# Interface mutations in a minibinder against a Salinivibrio DUF3630 protein

The binder covers a largely helical surface of a DUF3630 family protein from Salinivibrio. Aromatic side chains from a helix and a neighbouring strand form the centre of this patch, with glutamates on one side and arginines on the other. All structures and binding effects described here are computed, not measured.

Target sequence: MVPSNWQLMASDGALAFYQPQLDADNAKEVCQPLLETLAASVLEWQQDADMMTWLIDFEGTRLMLKAAHYTQSVWLEALDEEGDEVISFLRRWWTRHPPL

Starting binder, 93 residues: PPPAPLSPEIEALIEQLVSARRDRPALQRVARKLYKIAASGGPDADAAFALSDFLRSKFRNDERFRRDPALLRRKLRRVVRQSQAFVRSGLRQ

This is the structural model for those sequences.
């Protein structure tokens, strides 16, 4: 399997990646392939200091997507138990055959 | 030896997927049930994951599954059977 530049990281309760292309001003462009892979809709977004945050809809479940350029980290977090179950599925699905 | 029977819950979910094949909101409702079972760690967790993975990886990109319920049913049963082969071999904890 060809390695992707989206490196899945160990994380408790999140789907988290090291993304070396993430920089101070490109979070939207860098995260677009992830959003397309998930087929997720962006409901809102907000930039705080060094973090970009999106509220997204994944198949009817709301999740938070966050990008922090100083650590080159992108991760998906659950907002509730339904989101935890989705994150658990997505971690396992990504591990089986990484789409990126 | 002949393959083990599928659990009744998995059989019911397969039929729900076949029935919902052209109904996106219905598919999403079944997918949420599958995510819950897959996260549970119970005896159907691997089968539920296999079904969810097929929905996301293969079903979306192949119109034949929406048009042909017998083909879809056959493929869904196959992916569950493959997940059972790994469990039966003792490769999972």
């Amino acid at each position: 399997m060809v390695p992707s530049n989206w490196q899945l990281m160990a994380s408790d309760g999140a789907l988290a990646f090291y993304q070396p292309q993430l920089d101070a001003d490109n979070a939207k462009e860098v995260c677009q392939p992830l959003l397309e892979t998930l087929a997720a809709s962006v409901l809102e977004w907000q930039q705080d200091a060094d973090m970009m945050t999106w509220l997204i809809d994944f198949e009817g479940t709301r999740l938070m997507l966050k990008a922090a350029h100083y650590t080159q980290s992108v991760w998906l977090e659950a907002l509730d138990e339904e989101g935890d179950e989705v994150i658990s599925f997505l971690r396992r699905w990504w591990t089986r055959h990484p789409p990126l | 030896p002949p393959p083990a029977p599928l659990s009744p819950e998995i059989e019911a979910l397969i039929e729900q997927l076949v029935s919902a094949r052209r109904d996106r909101p219905a598919l999403q409702r079944v997918a949420r049930k599958l995510y819950k079972i897959a996260a549970s760690g119970g005896p159907d967790a691997d089968a539920a994951f296999a079904l969810s993975d097929f929905l996301r990886s293969k079903f979306r990109n192949d119109e034949r599954f929406r048009r042909d319920p017998a083909l879809l049913r056959r493929k869904l049963r196959r992916v569950v059977r493959q997940s059972q082969a790994f469990v039966r071999s003792g490769l999972r904890q």

Binder helices 2 and 3 lie across the target's aromatic F58, F89 and W93. Helix 2 also meets target E59, E82 and E85, while helix 3 reaches target R92, R96 and H97. Each mutant is made from, and compared with, the working design, meaning the best binder so far.

## 1. D53T

Binder D53, in helix 3, forms a salt bridge with target R96 and a hydrogen bond with H97. With threonine here, predicted binding is greatly reduced. The mutant cannot be placed reliably, but loss of the charge facing target R96 is a likely cause.

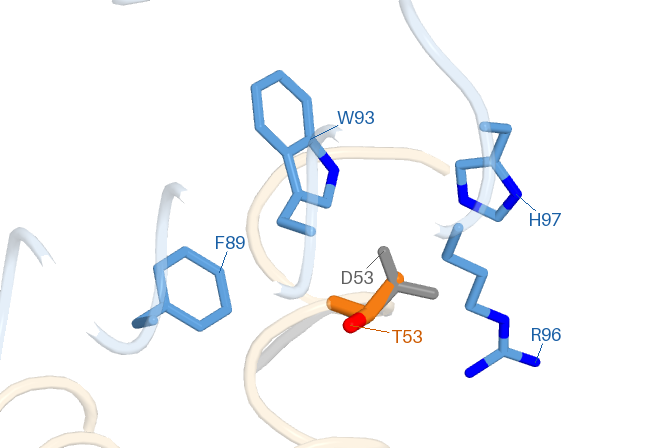
D53T overlaid on the earlier pose, with the old side chain gray, the new one orange, and target F89, W93, R96 and H97 blue. Dashes in these pictures mark polar contacts in a single prediction; the text counts only contacts that most of the models share.

## 2. F49Y/R60S

In helix 3, binder F49 rests against target F89, R92 and R96, while binder R60 grazes target T37 and A39. The modelled interface deteriorates sharply, leaving no dependable pose. An added hydroxyl may be hard to bury at position 49, although either mutation could be responsible.

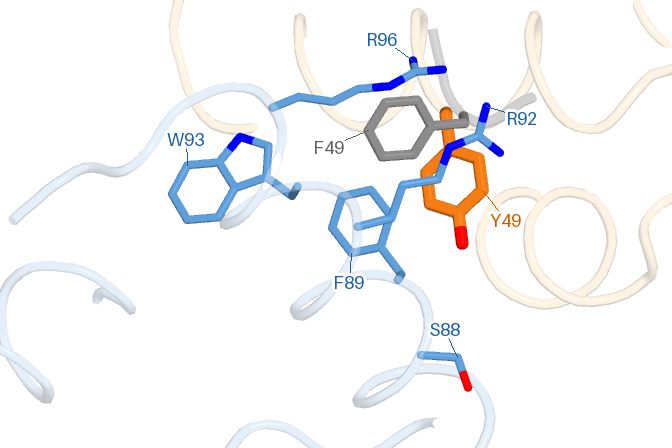
F49Y beside target F89, R92, W93 and R96.

## 3. Y35S/D46E/F49R

Binder Y35, in helix 2, contacts target F58, E85, V86 and F89 and hydrogen-bonds to E59. It changes together with binder F49 and D46, the helix 3 salt-bridge partner of target R92. The mutant is far inferior by the score. Its geometry is uncertain, but it removes two rings and plausibly brings positive charge too near the target's arginines.

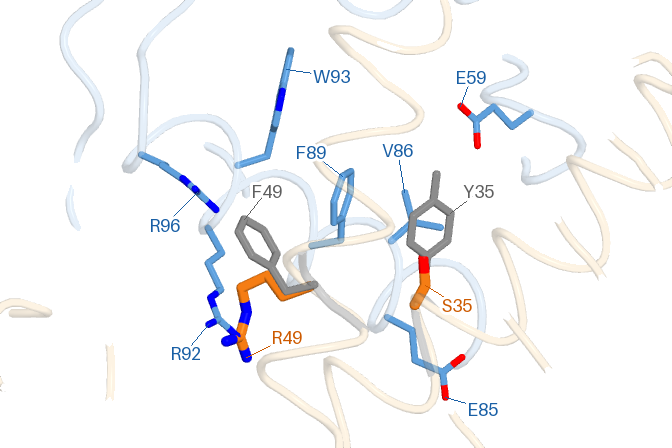
Y35S and F49R on the earlier pose, with target E59, F89, R92 and R96.

## 4. D46T/F49Y

Threonine replaces the binder aspartate paired with target R92, and the ring lying against target F89 gains a hydroxyl. Predicted binding is reduced, and no trustworthy pose emerges. Losing the salt bridge may matter, as may the tyrosine shared with mutant 2.

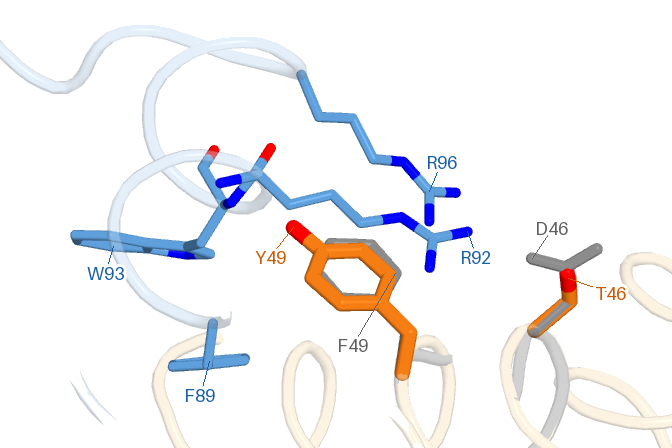
D46T and F49Y on the earlier pose, with target F89, R92, W93 and R96.

## 5. P8A/A20L

Binder P8 and A20 lie in helix 1, without lasting target contact. The modelled interface deteriorates, and the binder's placement becomes uncertain. The contacts do not explain this result.

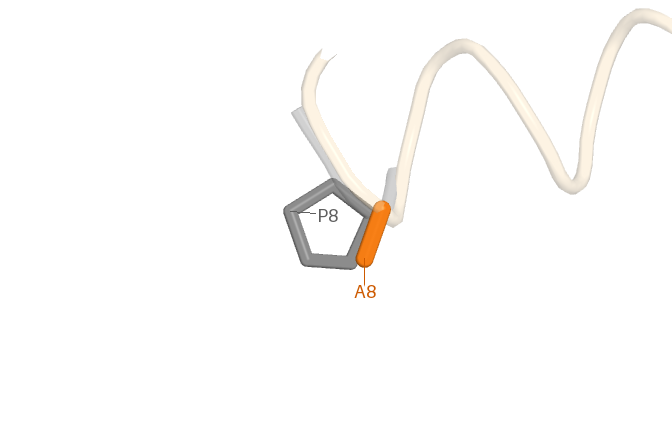
P8A, with no target residue near enough to draw.

## 6. R32K/F49I/D53P

Binder R32, in helix 2, forms a salt bridge with target E82, while binder F49 and D53 both touch target R96. Replacing all three greatly reduces predicted binding. No reliable contacts can be assigned. Proline removes a charge and may distort helix 3, but its effect cannot be separated from the others.

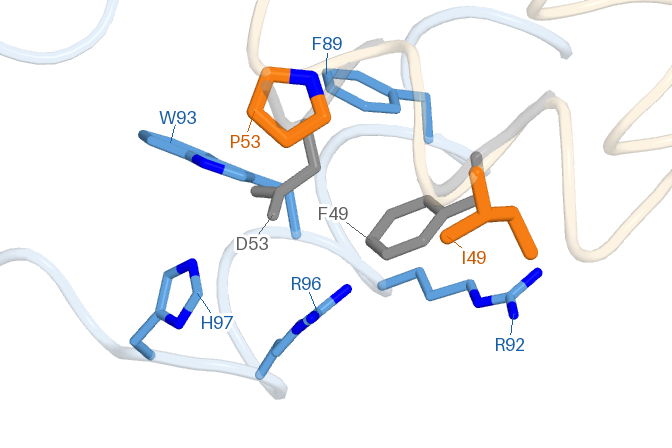
F49I and D53P on the earlier pose, with target F89, R92, R96 and H97.

## 7. Y35F/F49D

Binder Y35 loses the hydroxyl that bonds to target E59, and aspartate replaces binder F49 beside target F89, R92 and R96. By the score, this mutant is far inferior. Its pose is unresolved, but a carboxylate may be a poor substitute for aromatic packing, even near arginines.

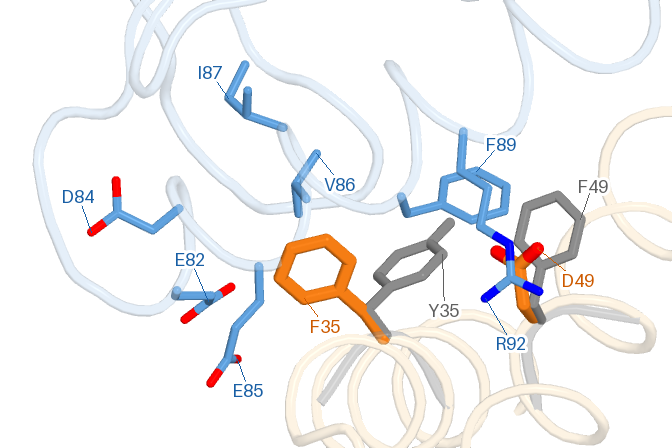
Y35F and F49D on the earlier pose, with target E85, V86, F89 and R92.

## 8. S52A/S57M

Two serines in binder helix 3 change: S52 touches target F89, and S57 hydrogen-bonds to target W93. The modelled interface improves, and this mutant becomes the working design. Binder A52 keeps the contact with target F89, while the methionine lies against target W93 and H97. Nonpolar side chains probably suit these rings, although this comparison cannot apportion the gain.

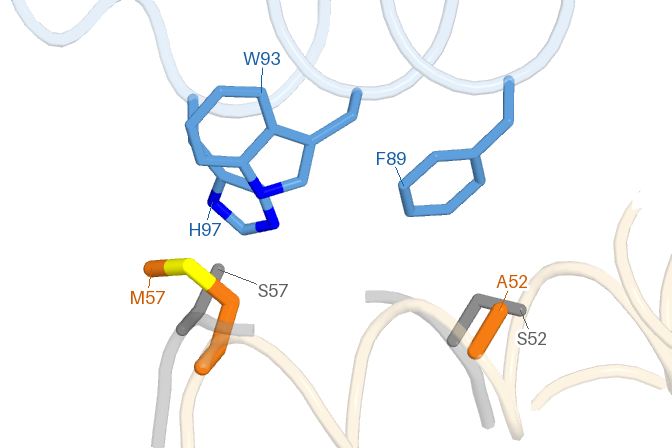
S52A and S57M beside target F89, W93 and H97.

## 9. F86E

Binder F86, in helix 5, has no persistent contact with the target. Glutamate here greatly improves predicted binding and is carried forward. The new side chain only brushes target R96. Charge attraction is a plausible contributor, though so light a contact does not fully explain so large a gain.

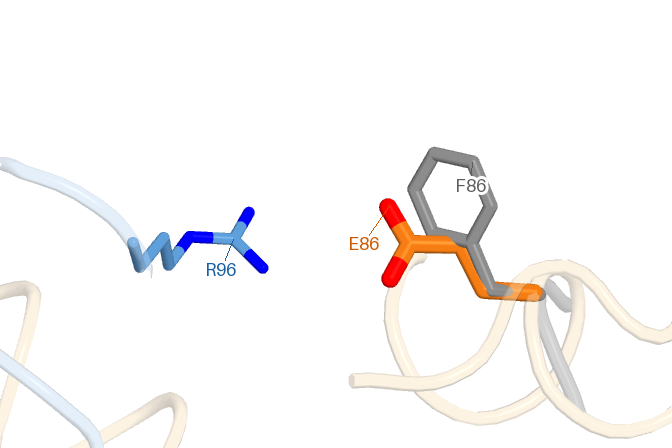
F86E beside target R96.

## 10. Y35S/A45Q

Serine replaces the binder tyrosine spanning target F58, E85, V86 and F89, and glutamine replaces binder A45, in helix 3, which grazes target R92. The modelled interface deteriorates severely, with no credible placement. Loss of the ring, as in mutant 3, seems the likelier cause, though neither mutant isolates it.

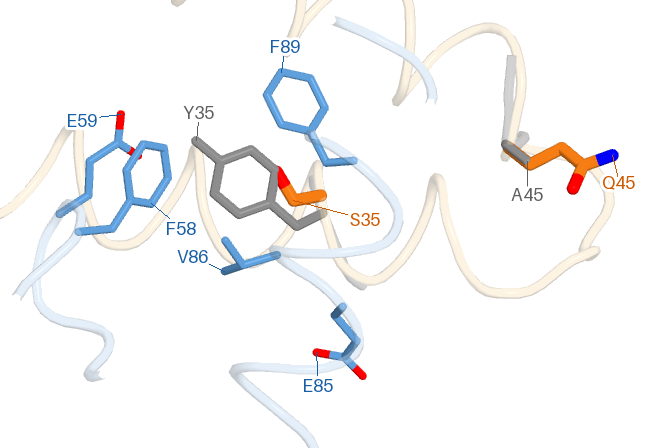
Y35S and A45Q on the earlier pose, with target F58, E59, V86 and F89.

## 11. M57S

Binder M57, which rests on target W93 and H97, reverts to serine. Predicted binding is reduced. The serine hydrogen-bonds to both target residues and still packs against H97, suggesting that methionine's broader nonpolar contact is worth more than these bonds in this background.

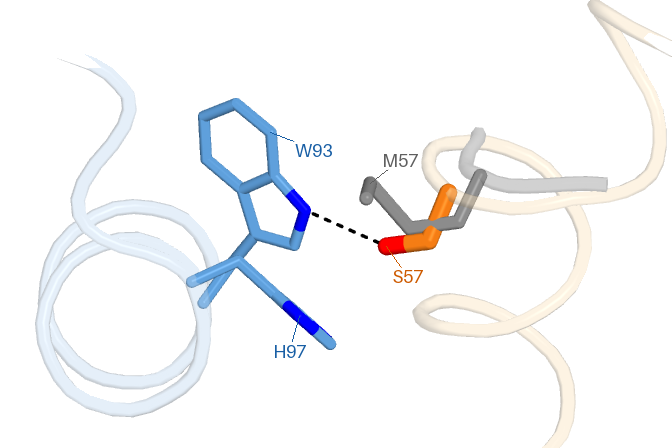
M57S beside target W93 and H97.

## 12. Y35V/R56F/Q93D

Binder R56, in helix 3, lies across target F58, F89 and W93, bonds to the backbone of target T37 and L38, and pairs with target E59. It changes alongside binder Y35, another partner of target E59, and binder Q93, a loop residue without stable contact. The result is far inferior by the score and cannot be positioned with confidence. Altering two central residues together may remove too much of the interface.

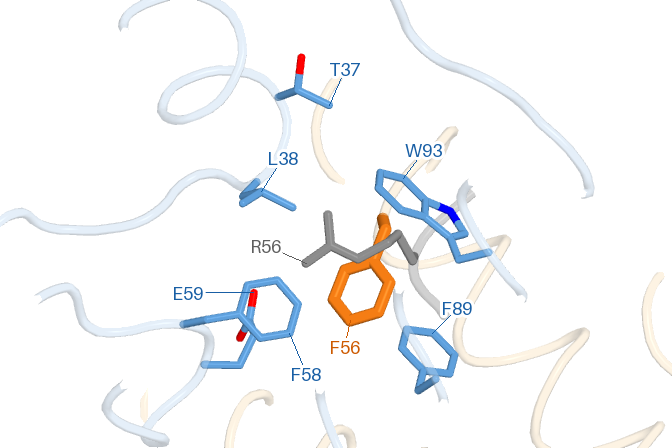
R56F among target L38, F58, E59, F89 and W93.

## 13. Y35F/A52G

Binder Y35 gives up the hydroxyl directed at target E59, and binder A52 the methyl touching target F89. The modelled interface deteriorates. Phenylalanine keeps the ring contacts but lacks the hydrogen bond, and glycine scarcely reaches target F89. Binder R32 also loses a bond to the backbone of target E59. These losses, and glycine's weak helix preference, may all contribute.

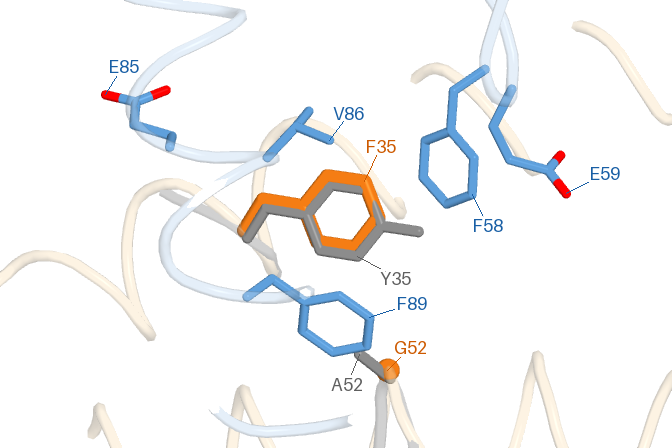
Y35F and A52G beside target F58, E59, E85, V86 and F89.

## 14. R32A/A52W

Binder R32 touches target E82 and bonds to the backbone of target E59, while binder A52 sits against target F89. With alanine and tryptophan in their places, predicted binding is greatly reduced. No pose is dependable, but tryptophan may crowd a tight space while alanine abandons the acidic edge.

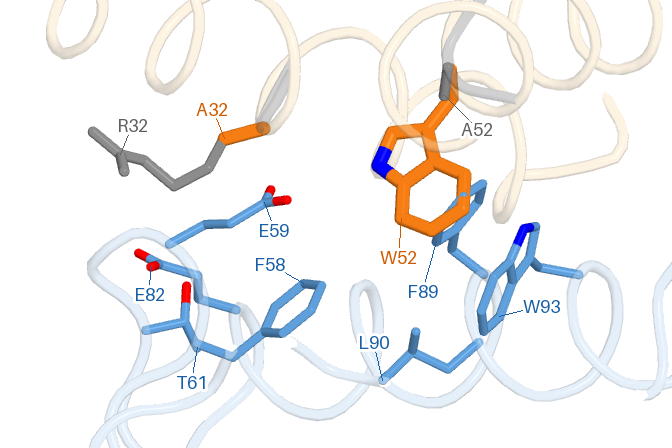
R32A and A52W on the earlier pose, with target E59, E82, F89 and W93.

## 15. R56F

Phenylalanine replaces binder R56, which combines packing on the target's aromatic centre with polar bonds to target T37, L38 and E59. Predicted binding is essentially unchanged, and the working design keeps arginine. The new ring contacts target L38, F58 and W93, but the polar bonds disappear. Binder R32, Y35 and A39 also lose contacts with target E59, F58 and E85, respectively. Hydrophobic packing apparently offsets these losses, so R56F alone is unlikely to explain mutant 12.

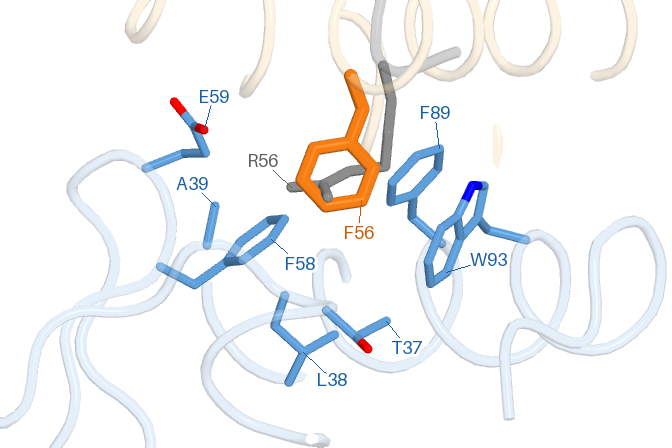
R56F beside target T37, L38, F58, E59 and W93.

## 16. L55Y/R56F/M57S

Three consecutive residues of binder helix 3 change: L55 has no regular target contact, R56 pairs with target E59 across the aromatic centre, and M57 touches target W93 and H97. The mutant is superior by the score and becomes the working design.

Binder Y55 packs against and hydrogen-bonds to target E59. Binder F56 covers target L38, F58, F89 and W93, and binder S57 bonds to target W93. New salt bridges join binder K36 to target E85 and binder R60 to target E59. Since R56F alone is neutral and M57S alone unfavorable, the tyrosine may complement them by taking over the polar role of the lost arginine, although L55Y is not tested alone.

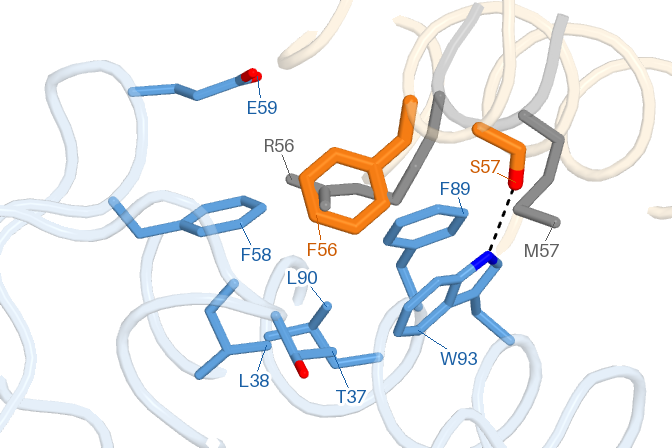
R56F and M57S beside target L38, F58, E59, F89 and W93.

## 17. R32L/D53T/F56R

Binder R32 engages target E59 and E82, binder D53 engages target R96 and H97, and binder F56 covers the aromatic centre. When all three change, the modelled interface deteriorates sharply, leaving no reliable pose. Removing salt bridges on both edges is a likely reason, consistent with the effect of D53T alone.

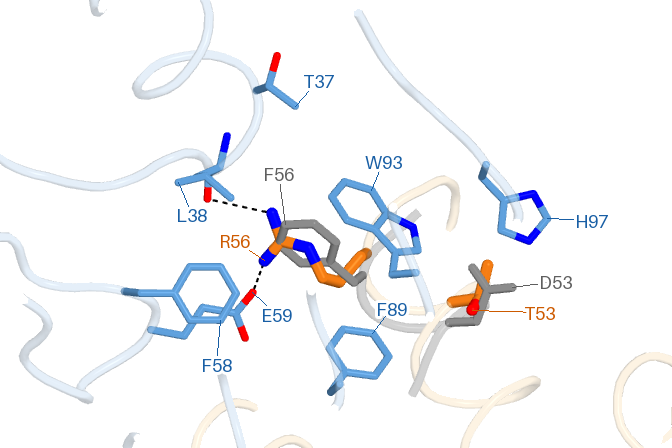
D53T and F56R on the earlier pose, with target F58, E59, W93 and H97.

## What the target wants from a binder

Mutant 16 is the best design overall, far superior to the start by the score and with a confidently predicted interface. It carries S52A/L55Y/R56F/F86E, position 57 having returned to serine.

Final sequence: PPPAPLSPEIEALIEQLVSARRDRPALQRVARKLYKIAASGGPDADAAFALADFYFSKFRNDERFRRDPALLRRKLRRVVRQSQAEVRSGLRQ

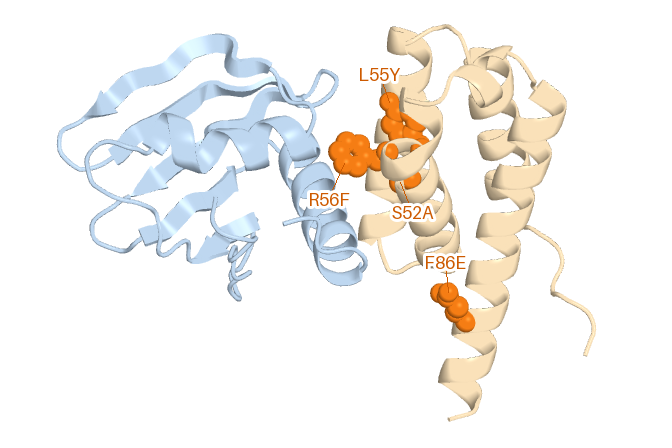
The final complex, with the target pale blue, the binder pale orange and side chains that differ from the start as orange spheres.

The predictions favor aromatic binder residues at positions 35, 49 and 56 over the target's hydrophobic centre, with a small alanine at 52. Tyrosines at 35 and 55 add hydrogen bonds to target E59. Binder positions 56 and 57 depend on context: arginine matches phenylalanine at 56 when exchanged alone, and methionine outranks serine at 57 beside that arginine, yet the best combination uses phenylalanine and serine.

Around this centre, the predictions favor complementary charges. Binder D46, D53 and E86 face target R92 and R96, while binder R32, K36 and R60 face target E82, E85 and E59. Single mutations support the acids at 53 and 86 most directly. Removing the charge at 53 is therefore best avoided. So, on the weaker evidence of combined mutations, are losing the ring at 35, replacing binder F49 or R32, and placing glycine or tryptophan at 52.